# Designing a minibinder against a Kordiimonadales glutathione peroxidase

The surface this binder covers is made mostly of loops, with a little helix and strand at the edges, and it mixes aromatic, aliphatic and charged side chains. It belongs to a glutathione peroxidase from Kordiimonadales, and the binder is a helical miniprotein of 89 residues.

Target sequence: MSAYQFSLSPLTGAAPIRLSDYRGRPVLVINTASKCRFTNQYEGLQALYEKYRQAGLALIGVPSDDFAKQEFALADQIAQFCMVNYGVSFPMAAKAHVAGDAAIPLFKWLAEEGGVNAPPRWNFHKYLIGMDGKLVGFWPSIVGPDNKLITDRIEEELAKVTAPV

Starting binder: GPKEFFSPDLTPEERAGNEAIVDEVIAFSKQLKEEYAKTFKGLTVEEKKKIHKELLDDLNGGIFVDEFDSMVDYIEKNRPDDYDFLFLD

The predicted pose of the binder on its target:
Amino acid sequence: MSAYQFSLSPLTGAAPIRLSDYRGRPVLVINTASKCRFTNQYEGLQALYEKYRQAGLALIGVPSDDFAKQEFALADQIAQFCMVNYGVSFPMAAKAHVAGDAAIPLFKWLAEEGGVNAPPRWNFHKYLIGMDGKLVGFWPSIVGPDNKLITDRIEEELAKVTAPV
Amino acid sequence: GPKEFFSPDLTPEERAGNEAIVDEVIAFSKQLKEEYAKTFKGLTVEEKKKIHKELLDDLNGGIFVDEFDSMVDYIEKNRPDDYDFLFLD
Repeated sequence: MSAYQFSLSPLTGAAPIRLSDYRGRPVLVINTASKCRFTNQYEGLQALYEKYRQAGLALIGVPSDDFAKQEFALADQIAQFCMVNYGVSFPMAAKAHVAGDAAIPLFKWLAEEGGVNAPPRWNFHKYLIGMDGKLVGFWPSIVGPDNKLITDRIEEELAKVTAPV
Repeated sequence: GPKEFFSPDLTPEERAGNEAIVDEVIAFSKQLKEEYAKTFKGLTVEEKKKIHKELLDDLNGGIFVDEFDSMVDYIEKNRPDDYDFLFLD
């Protein structure tokens, strides 16, 4: 089906993050962690969001301690860390499992849709969901958010926003 | 200067992370090698090797600046079946 069947619990507040609210917009979904050598990728993710948000790009971060327990235990710790250190202003979900049998439904679906290399192997794995809620790309942790492999694909999806029928 | 990618001083968490990075480098290099076979038709072996190294260096955003050679040496010694995927031949 599509990503629009899924919702995520929010990191802060009470309103769920409903993927169906992002119809017509590409969405980058990233499993994150606060204590990882890649945690400075939050800076690039925030810059990516600021650069493309007016064109329609959305980001959703999903904190997890699945990989070497590199995340804080409490939601308030995660939220304060992201805001204070990196100024994160894109939506963040509540801490969740993102790999294996315990993975939340969205991440099970992403793994099924993307095939053998789609499941995250480490923190800061990235998925691009296209304008129609389908998985259109994914990249491992070692590909930074400012890399042309990701930004070119995002621009390709954003170009579809106004395509005439 | 050069640093050991698997320093004896790593915590268990850091060591697990560096093992995961090795797995990602290998998997992504296999993907890039397939892409290179289609894209770099007509390039010399030397040109392909240079491009591959630059892409790996660029992918990391400087994360491996002092550790890259040590990571490659580790893969050669401990993952020899995967080592050839790190370079275009």

All structures and binding effects here are computed predictions, not laboratory measurements. Each design is made from the best one so far, the incumbent, and compared with it.

## The binder's helices and the target's loops

The first design puts tyrosine in place of the binder's Glu24, and the predicted loss is large. The glutamate, on helix 1, lies against the target's Arg121, Pro140, Ser141 and Ile142, hydrogen bonding to Ser141 and to the backbone of both Ser141 and Ile142. With tyrosine, the binder has no reliable placement. A bulky ring probably cannot fit where a carboxylate meets that backbone.

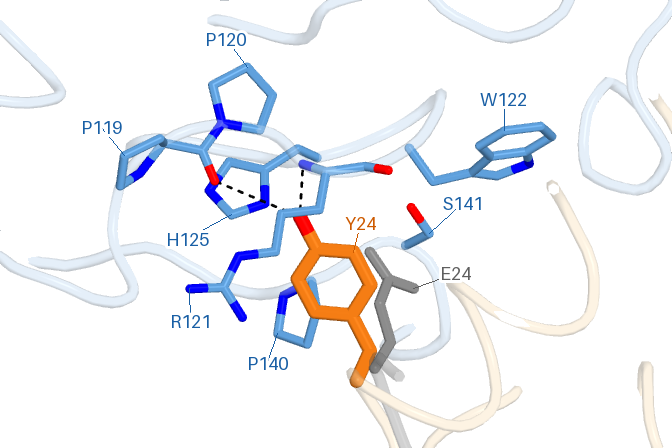
Tyrosine in place of Glu24 near the target's Arg121, Pro140 and Ser141, with the old side chain gray, the new one orange and target residues blue. Only one of the repeated predictions is pictured each time, with dashes for its possible hydrogen bonds; the text counts only contacts that most of the models share.

Glutamate in place of Asp58, on binder helix 2, leaves the modelled interaction about the same. Either acid only grazes the target's Asn147, so the extra length seems to buy nothing. The starting design remains the incumbent.

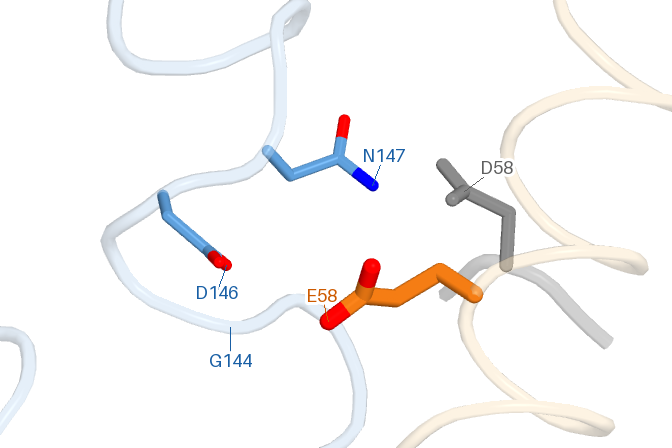
Glutamate in place of Asp58, beside the target's Gly144, Asp146 and Asn147.

With glutamate in place of Ala16 on helix 1, the modelled interaction gets stronger. Alanine hardly reaches the target's Ala68 and Trp122, whereas glutamate rests against both, presumably using its methylene groups as a packing surface. Elsewhere, binder Phe64 picks up the target's Phe38, and binder Ile21 lets go of the target's Arg37. This design becomes the incumbent.

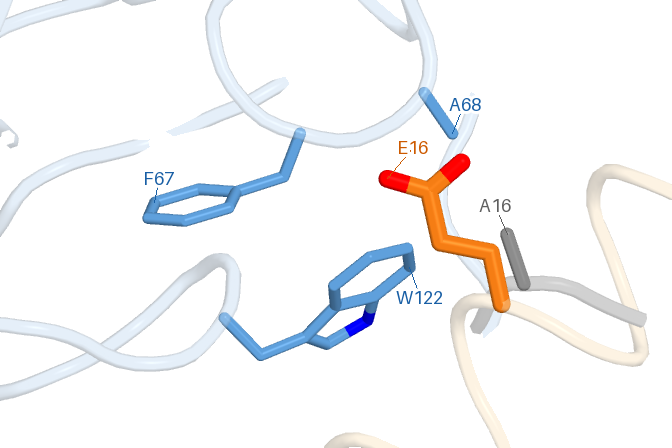
Glutamate in place of Ala16, with the target's Phe67, Ala68 and Trp122.

Proline in place of Glu67, on binder helix 3, brings a predicted loss. The glutamate forms a salt bridge with the target's Arg37, and proline makes no lasting contact. Losing the charge pair is the likely cause, though proline, with no backbone NH, may also disturb the helix.

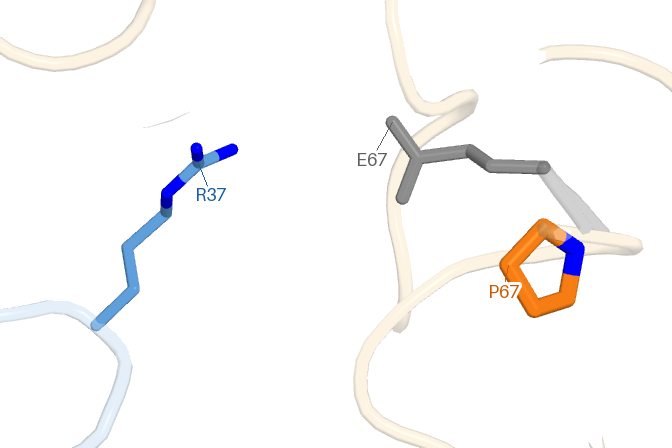
Proline in place of Glu67, opposite the target's Arg37.

## Helix 1 and the N-terminal loop

The modelled interaction gets weaker with histidine in place of the binder's Glu16. Histidine still touches the target's Trp122 but misses Ala68. Binder Glu13 also loses Ala68, and Glu24 loses its hydrogen bond to the target's Ile142 backbone. Binder Phe28 and Leu59 gain contact with Ile142, and binder Asp58 gains a backbone hydrogen bond with the target's Asn147. The pattern suggests a small shift that loosens the Ala68 end of the interface.

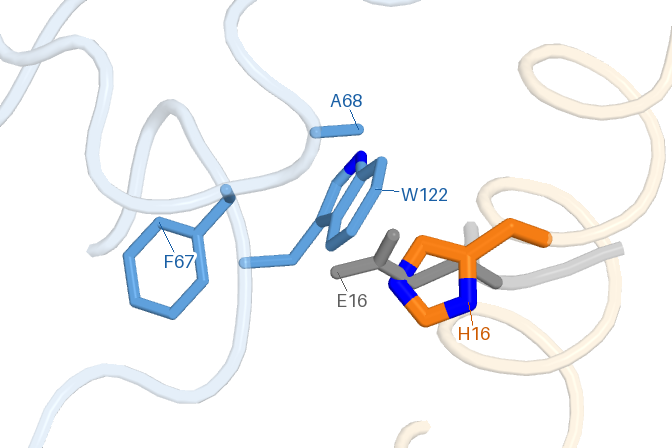
Histidine in place of Glu16, with the target's Phe67, Ala68 and Trp122.

Next come tyrosine in place of Phe5 and histidine in place of Ala20, which together give a large predicted loss. Beforehand, Phe5 in the binder's N-terminal loop only brushes the target's Arg37, while Ala20 on helix 1 sits against the target's Trp122. Afterward, no binding arrangement is dependable. Crowding at position 20 is plausible, but the two edits cannot be separated.

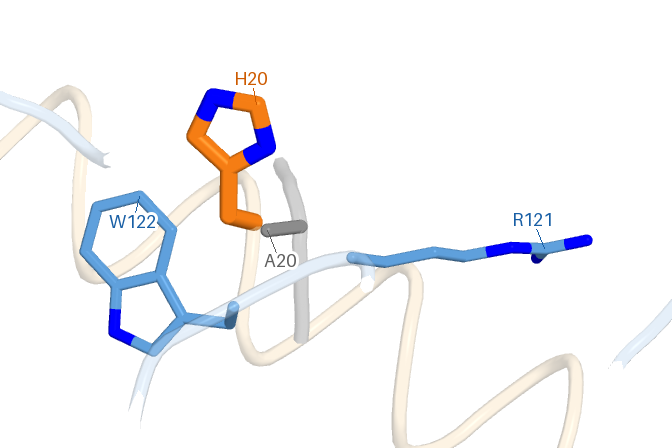
Histidine in place of Ala20, beside the target's Arg121 and Trp122.

Leucine in place of Gly17 makes the modelled interaction much weaker. This helix 1 glycine just skims the target's Trp122, and with leucine the binder finds no convincing position. Having no side chain probably lets the helix approach closely, so a residue with little contact can still matter.

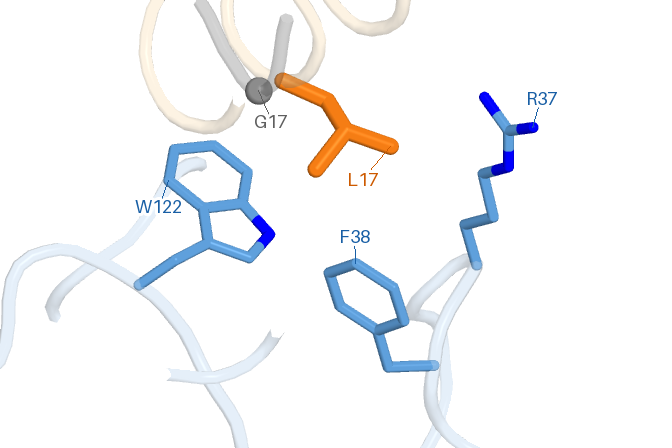
Leucine in place of Gly17, near the target's Arg37, Phe38 and Trp122.

Tyrosine in place of Glu24 returns, now on the incumbent carrying Glu16, and again the predicted loss is large. The glutamate's hydrogen bonds to the target's Ser141 and Ile142 give way to an uncertain placement. The added packing at position 16 apparently cannot compensate.

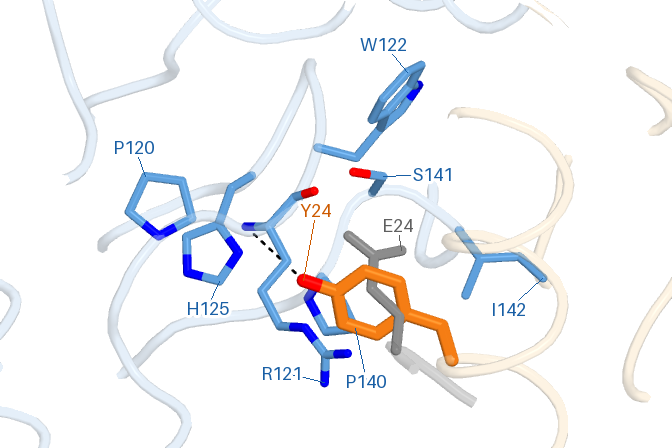
Tyrosine in place of Glu24 in the Glu16 background, near the target's Arg121, Trp122, Pro140, Ser141 and Ile142.

Isoleucine in place of Phe5 produces no appreciable predicted change. The faint contact with the target's Arg37 disappears, while binder Asp58 gains a backbone hydrogen bond with the target's Asn147. The ring at position 5 seems dispensable, which hints that His20 was the trouble in the earlier pair. The incumbent stays.

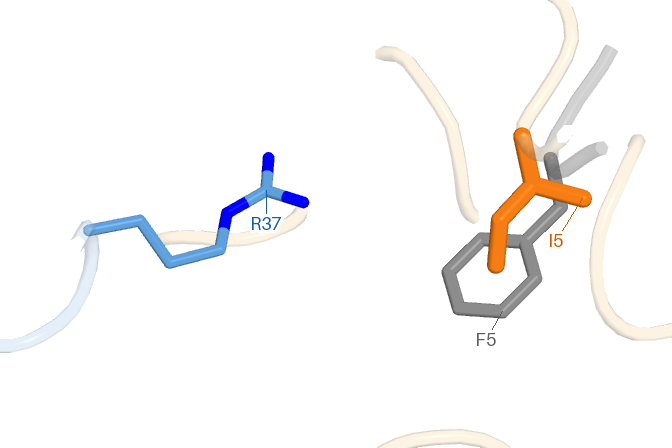
Isoleucine in place of Phe5, near the target's Arg37.

A large predicted loss follows from phenylalanine in place of Glu24. As with tyrosine, a defined fit against the target's Arg121, Pro140 and Ser141 is replaced by no trustworthy arrangement. The tyrosine hydroxyl is therefore unlikely to be the problem, since both rings add bulk and remove the carboxylate.

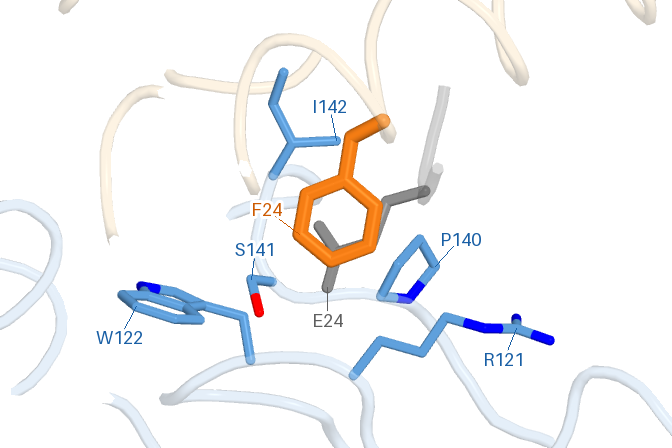
Phenylalanine in place of Glu24, with the target's Arg121, Trp122, Pro140, Ser141 and Ile142.

## Around the target's Phe38 and Ile142

Lysine in place of Phe40, together with leucine in place of Ile63, yields a predicted gain. Binder position 40, in a loop, has no persistent target contact with either residue. On helix 3, Ile63 has by now no stable contact either, but leucine settles against the target's Phe38. Binder Ile51 also meets the target's Leu149. Leucine branches farther from the backbone and may reach the ring more easily, although neither edit is tested alone. Both pass into the new incumbent.

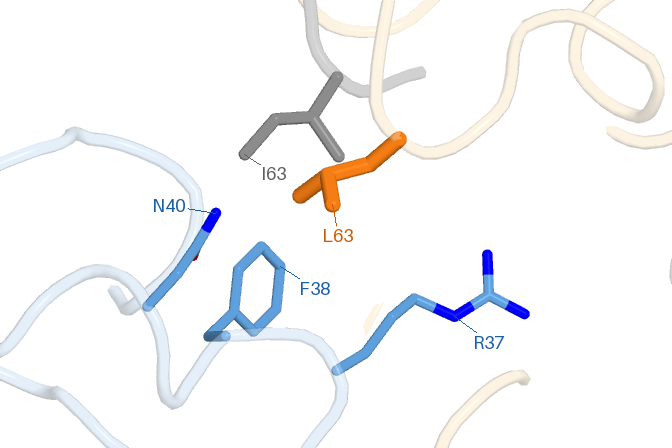
Leucine in place of Ile63, with the target's Arg37, Phe38 and Asn40.

With tyrosine in place of Glu16 and glutamate in place of Phe28, the modelled interaction gets far weaker. In the incumbent, Glu16 covers the target's Ala68 and Trp122, and Phe28, farther along helix 1, covers the target's Pro140, Val143 and Leu149. The variant cannot be docked with confidence. A charge on that nonpolar patch should be costly, but histidine also fared poorly at position 16, so either edit could contribute.

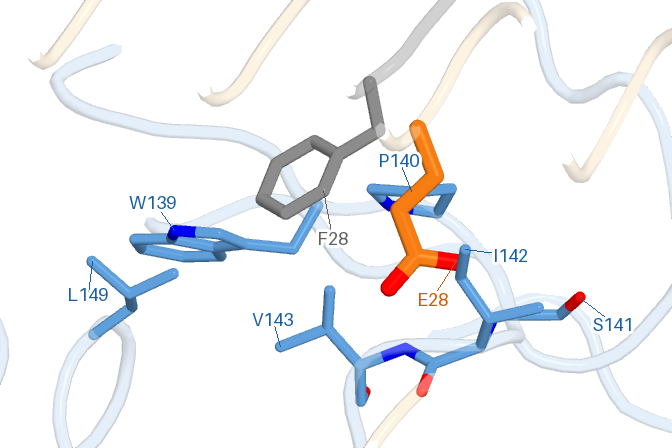
Glutamate in place of Phe28, with the variant laid onto the earlier design's pose near the target's Pro140, Val143 and Leu149.

The next design combines leucine in place of Ile21 with threonine in place of Glu24, for a predicted loss. Leucine keeps the contact with the target's Phe38 and adds Arg37, and binder Phe28 gains the target's Ile142. Threonine still touches the target's Pro140 and Ile142, but loses Arg121, Ser141 and the glutamate's hydrogen bonds. Those missing bonds are the likelier explanation, though the pairing leaves it unproven.

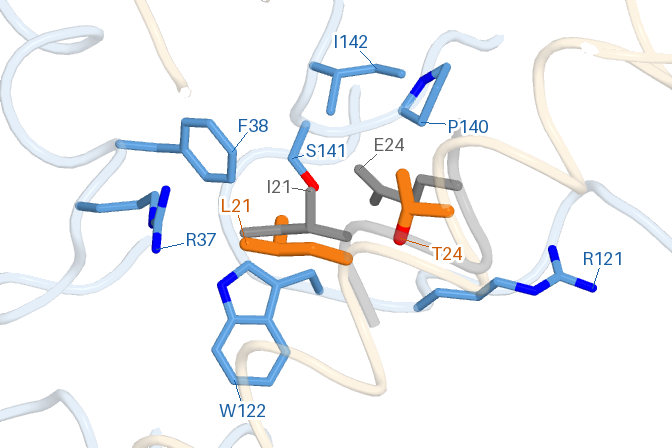
Threonine in place of Glu24 and leucine in place of Ile21, with the target's Arg37, Phe38, Arg121, Pro140, Ser141 and Ile142.

Threonine in place of Asn60, on helix 2, strengthens the modelled interaction. Asparagine has no consistent partner, while threonine leans on the target's Ile142, which plausibly suits its methyl group. Next door, binder Leu59 gains contact with the target's Val143 and a backbone-to-backbone hydrogen bond with Gly144. Binder Asp58 adds a backbone hydrogen bond with the target's Asn147, although binder Ile51 leaves the target's Leu149. This design takes over as the incumbent.

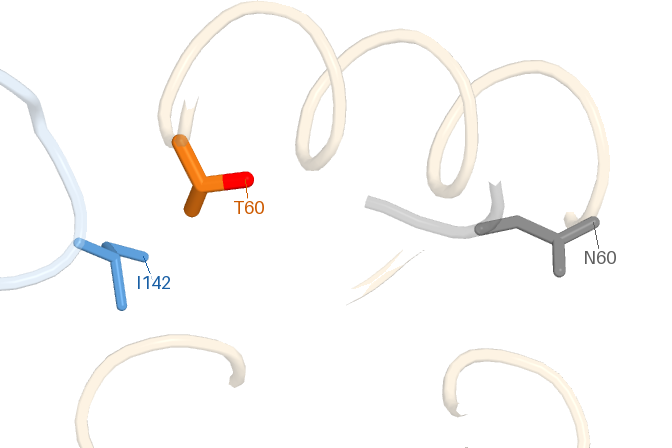
Threonine in place of Asn60 beside the target's Ile142, with the old binder laid onto the new pose.

Glutamate in place of Lys33, on helix 1, gives a predicted gain. Neither residue holds a contact with the target, so the contacts do not explain the result. The charge reversal might act within the binder or at long range. Glu33 is carried forward in the new incumbent.

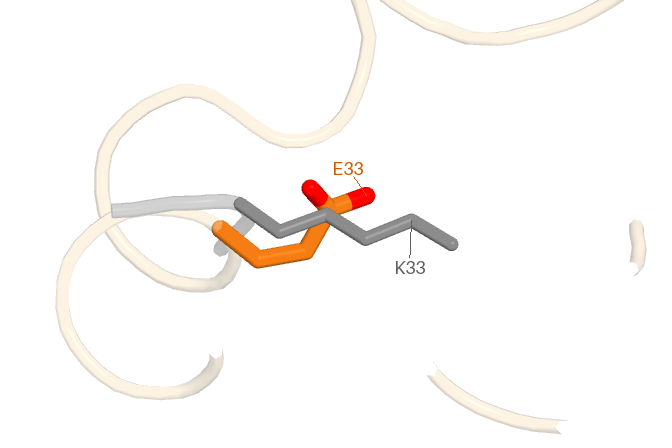
Glutamate in place of Lys33, with no target residue close enough to be drawn.

## The target's stretch from Pro140 to Leu149

Alanine in place of the binder's Leu59 causes a large predicted loss. Leucine nestles against the target's Ile142 and Val143, with its backbone bonded to Gly144, whereas alanine only grazes this loop. Also gone are binder Asp58's hydrogen bond to the target's Asn147, binder Phe64's contact with the target's Phe38, and binder Glu67's salt bridge to the target's Arg37. The leucine appears to seat both helix 2 and helix 3.

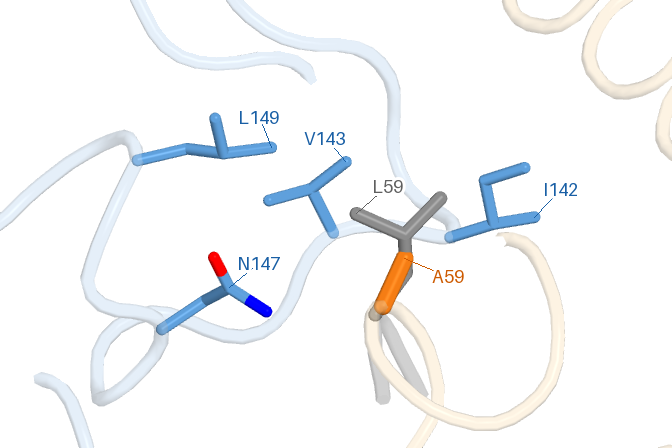
Alanine in place of Leu59, with the target's Ile142, Val143, Asn147 and Leu149.

The modelled interaction weakens with glutamine in place of Glu24. Glutamine preserves the hydrogen bonds to the target's Ser141 and Ile142 and the contact with Pro140, but no longer touches Arg121. Since the shapes are so similar, the negative charge probably matters, perhaps by attracting that arginine or making stronger hydrogen bonds. This fits threonine and both aromatics, which also lack the charge.

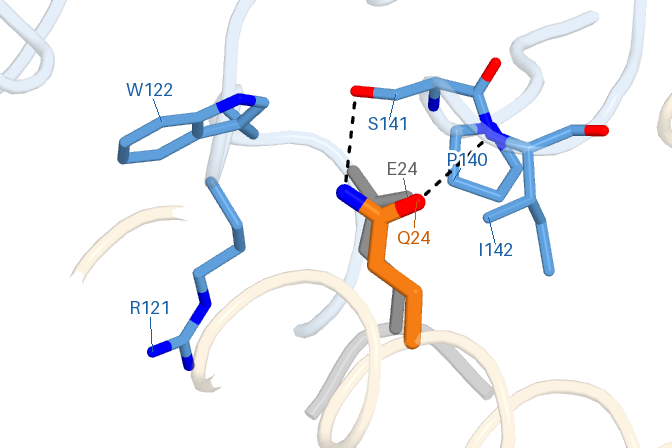
Glutamine in place of Glu24, with the target's Arg121, Pro140, Ser141 and Ile142.

Methionine in place of Phe28 results in a predicted loss. The ring spans the target's Pro140, Val143 and Leu149, while methionine keeps only Pro140. Binder Leu59 slips off the target's Ile142 and Val143, and binder Asp58 loses a hydrogen bond to the target's Asn147. New contacts, from binder Ile21 to Ile142 and from Leu59 to Asn147 through a backbone hydrogen bond, do not make up the difference. The patch seems to need a broad, rigid side chain as well as a nonpolar one.

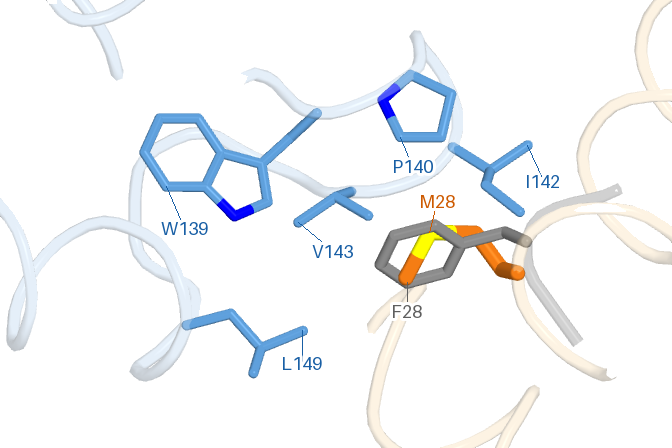
Methionine in place of Phe28, with the target's Pro140, Ile142, Val143 and Leu149.

## The complete interface

The best design overall carries Glu16, Glu33, Lys40, Thr60 and Leu63. It shows a large predicted gain over the start, and its interface is modelled with confidence.

Final binder: GPKEFFSPDLTPEEREGNEAIVDEVIAFSKQLEEEYAKTKKGLTVEEKKKIHKELLDDLTGGLFVDEFDSMVDYIEKNRPDDYDFLFLD

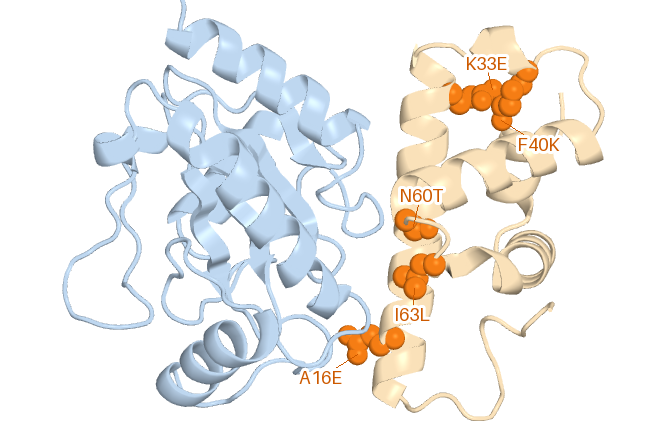
The whole final complex, with the target pale blue, the binder pale orange and the side chains that differ from the start as orange spheres.

The predictions favor a binder that grips the target's loop around Ile142 with both polar and nonpolar groups. Binder position 24 needs glutamate, hydrogen bonded to the target's Ser141 and Ile142 and close to Arg121. Phenylalanine at 28 and leucine at 59 cover the neighboring hydrophobic surface, and threonine at 60 adds to the packing on Ile142.

Around the target's Trp122 and Ala68, the predictions favor glutamate at binder position 16, glycine at 17 and probably a small residue at 20. The target's Phe38 is met by the binder's nonpolar Ile21, Leu63 and Phe64, and the target's Arg37 by an acid at binder position 67. Glu33 is also favored, for reasons the contacts leave open.

The changes to avoid, by these predictions, are aromatic or uncharged residues at binder position 24, bulk at 17, histidine at 16, proline at 67, and any reduction of the hydrophobic cover at 28 or 59.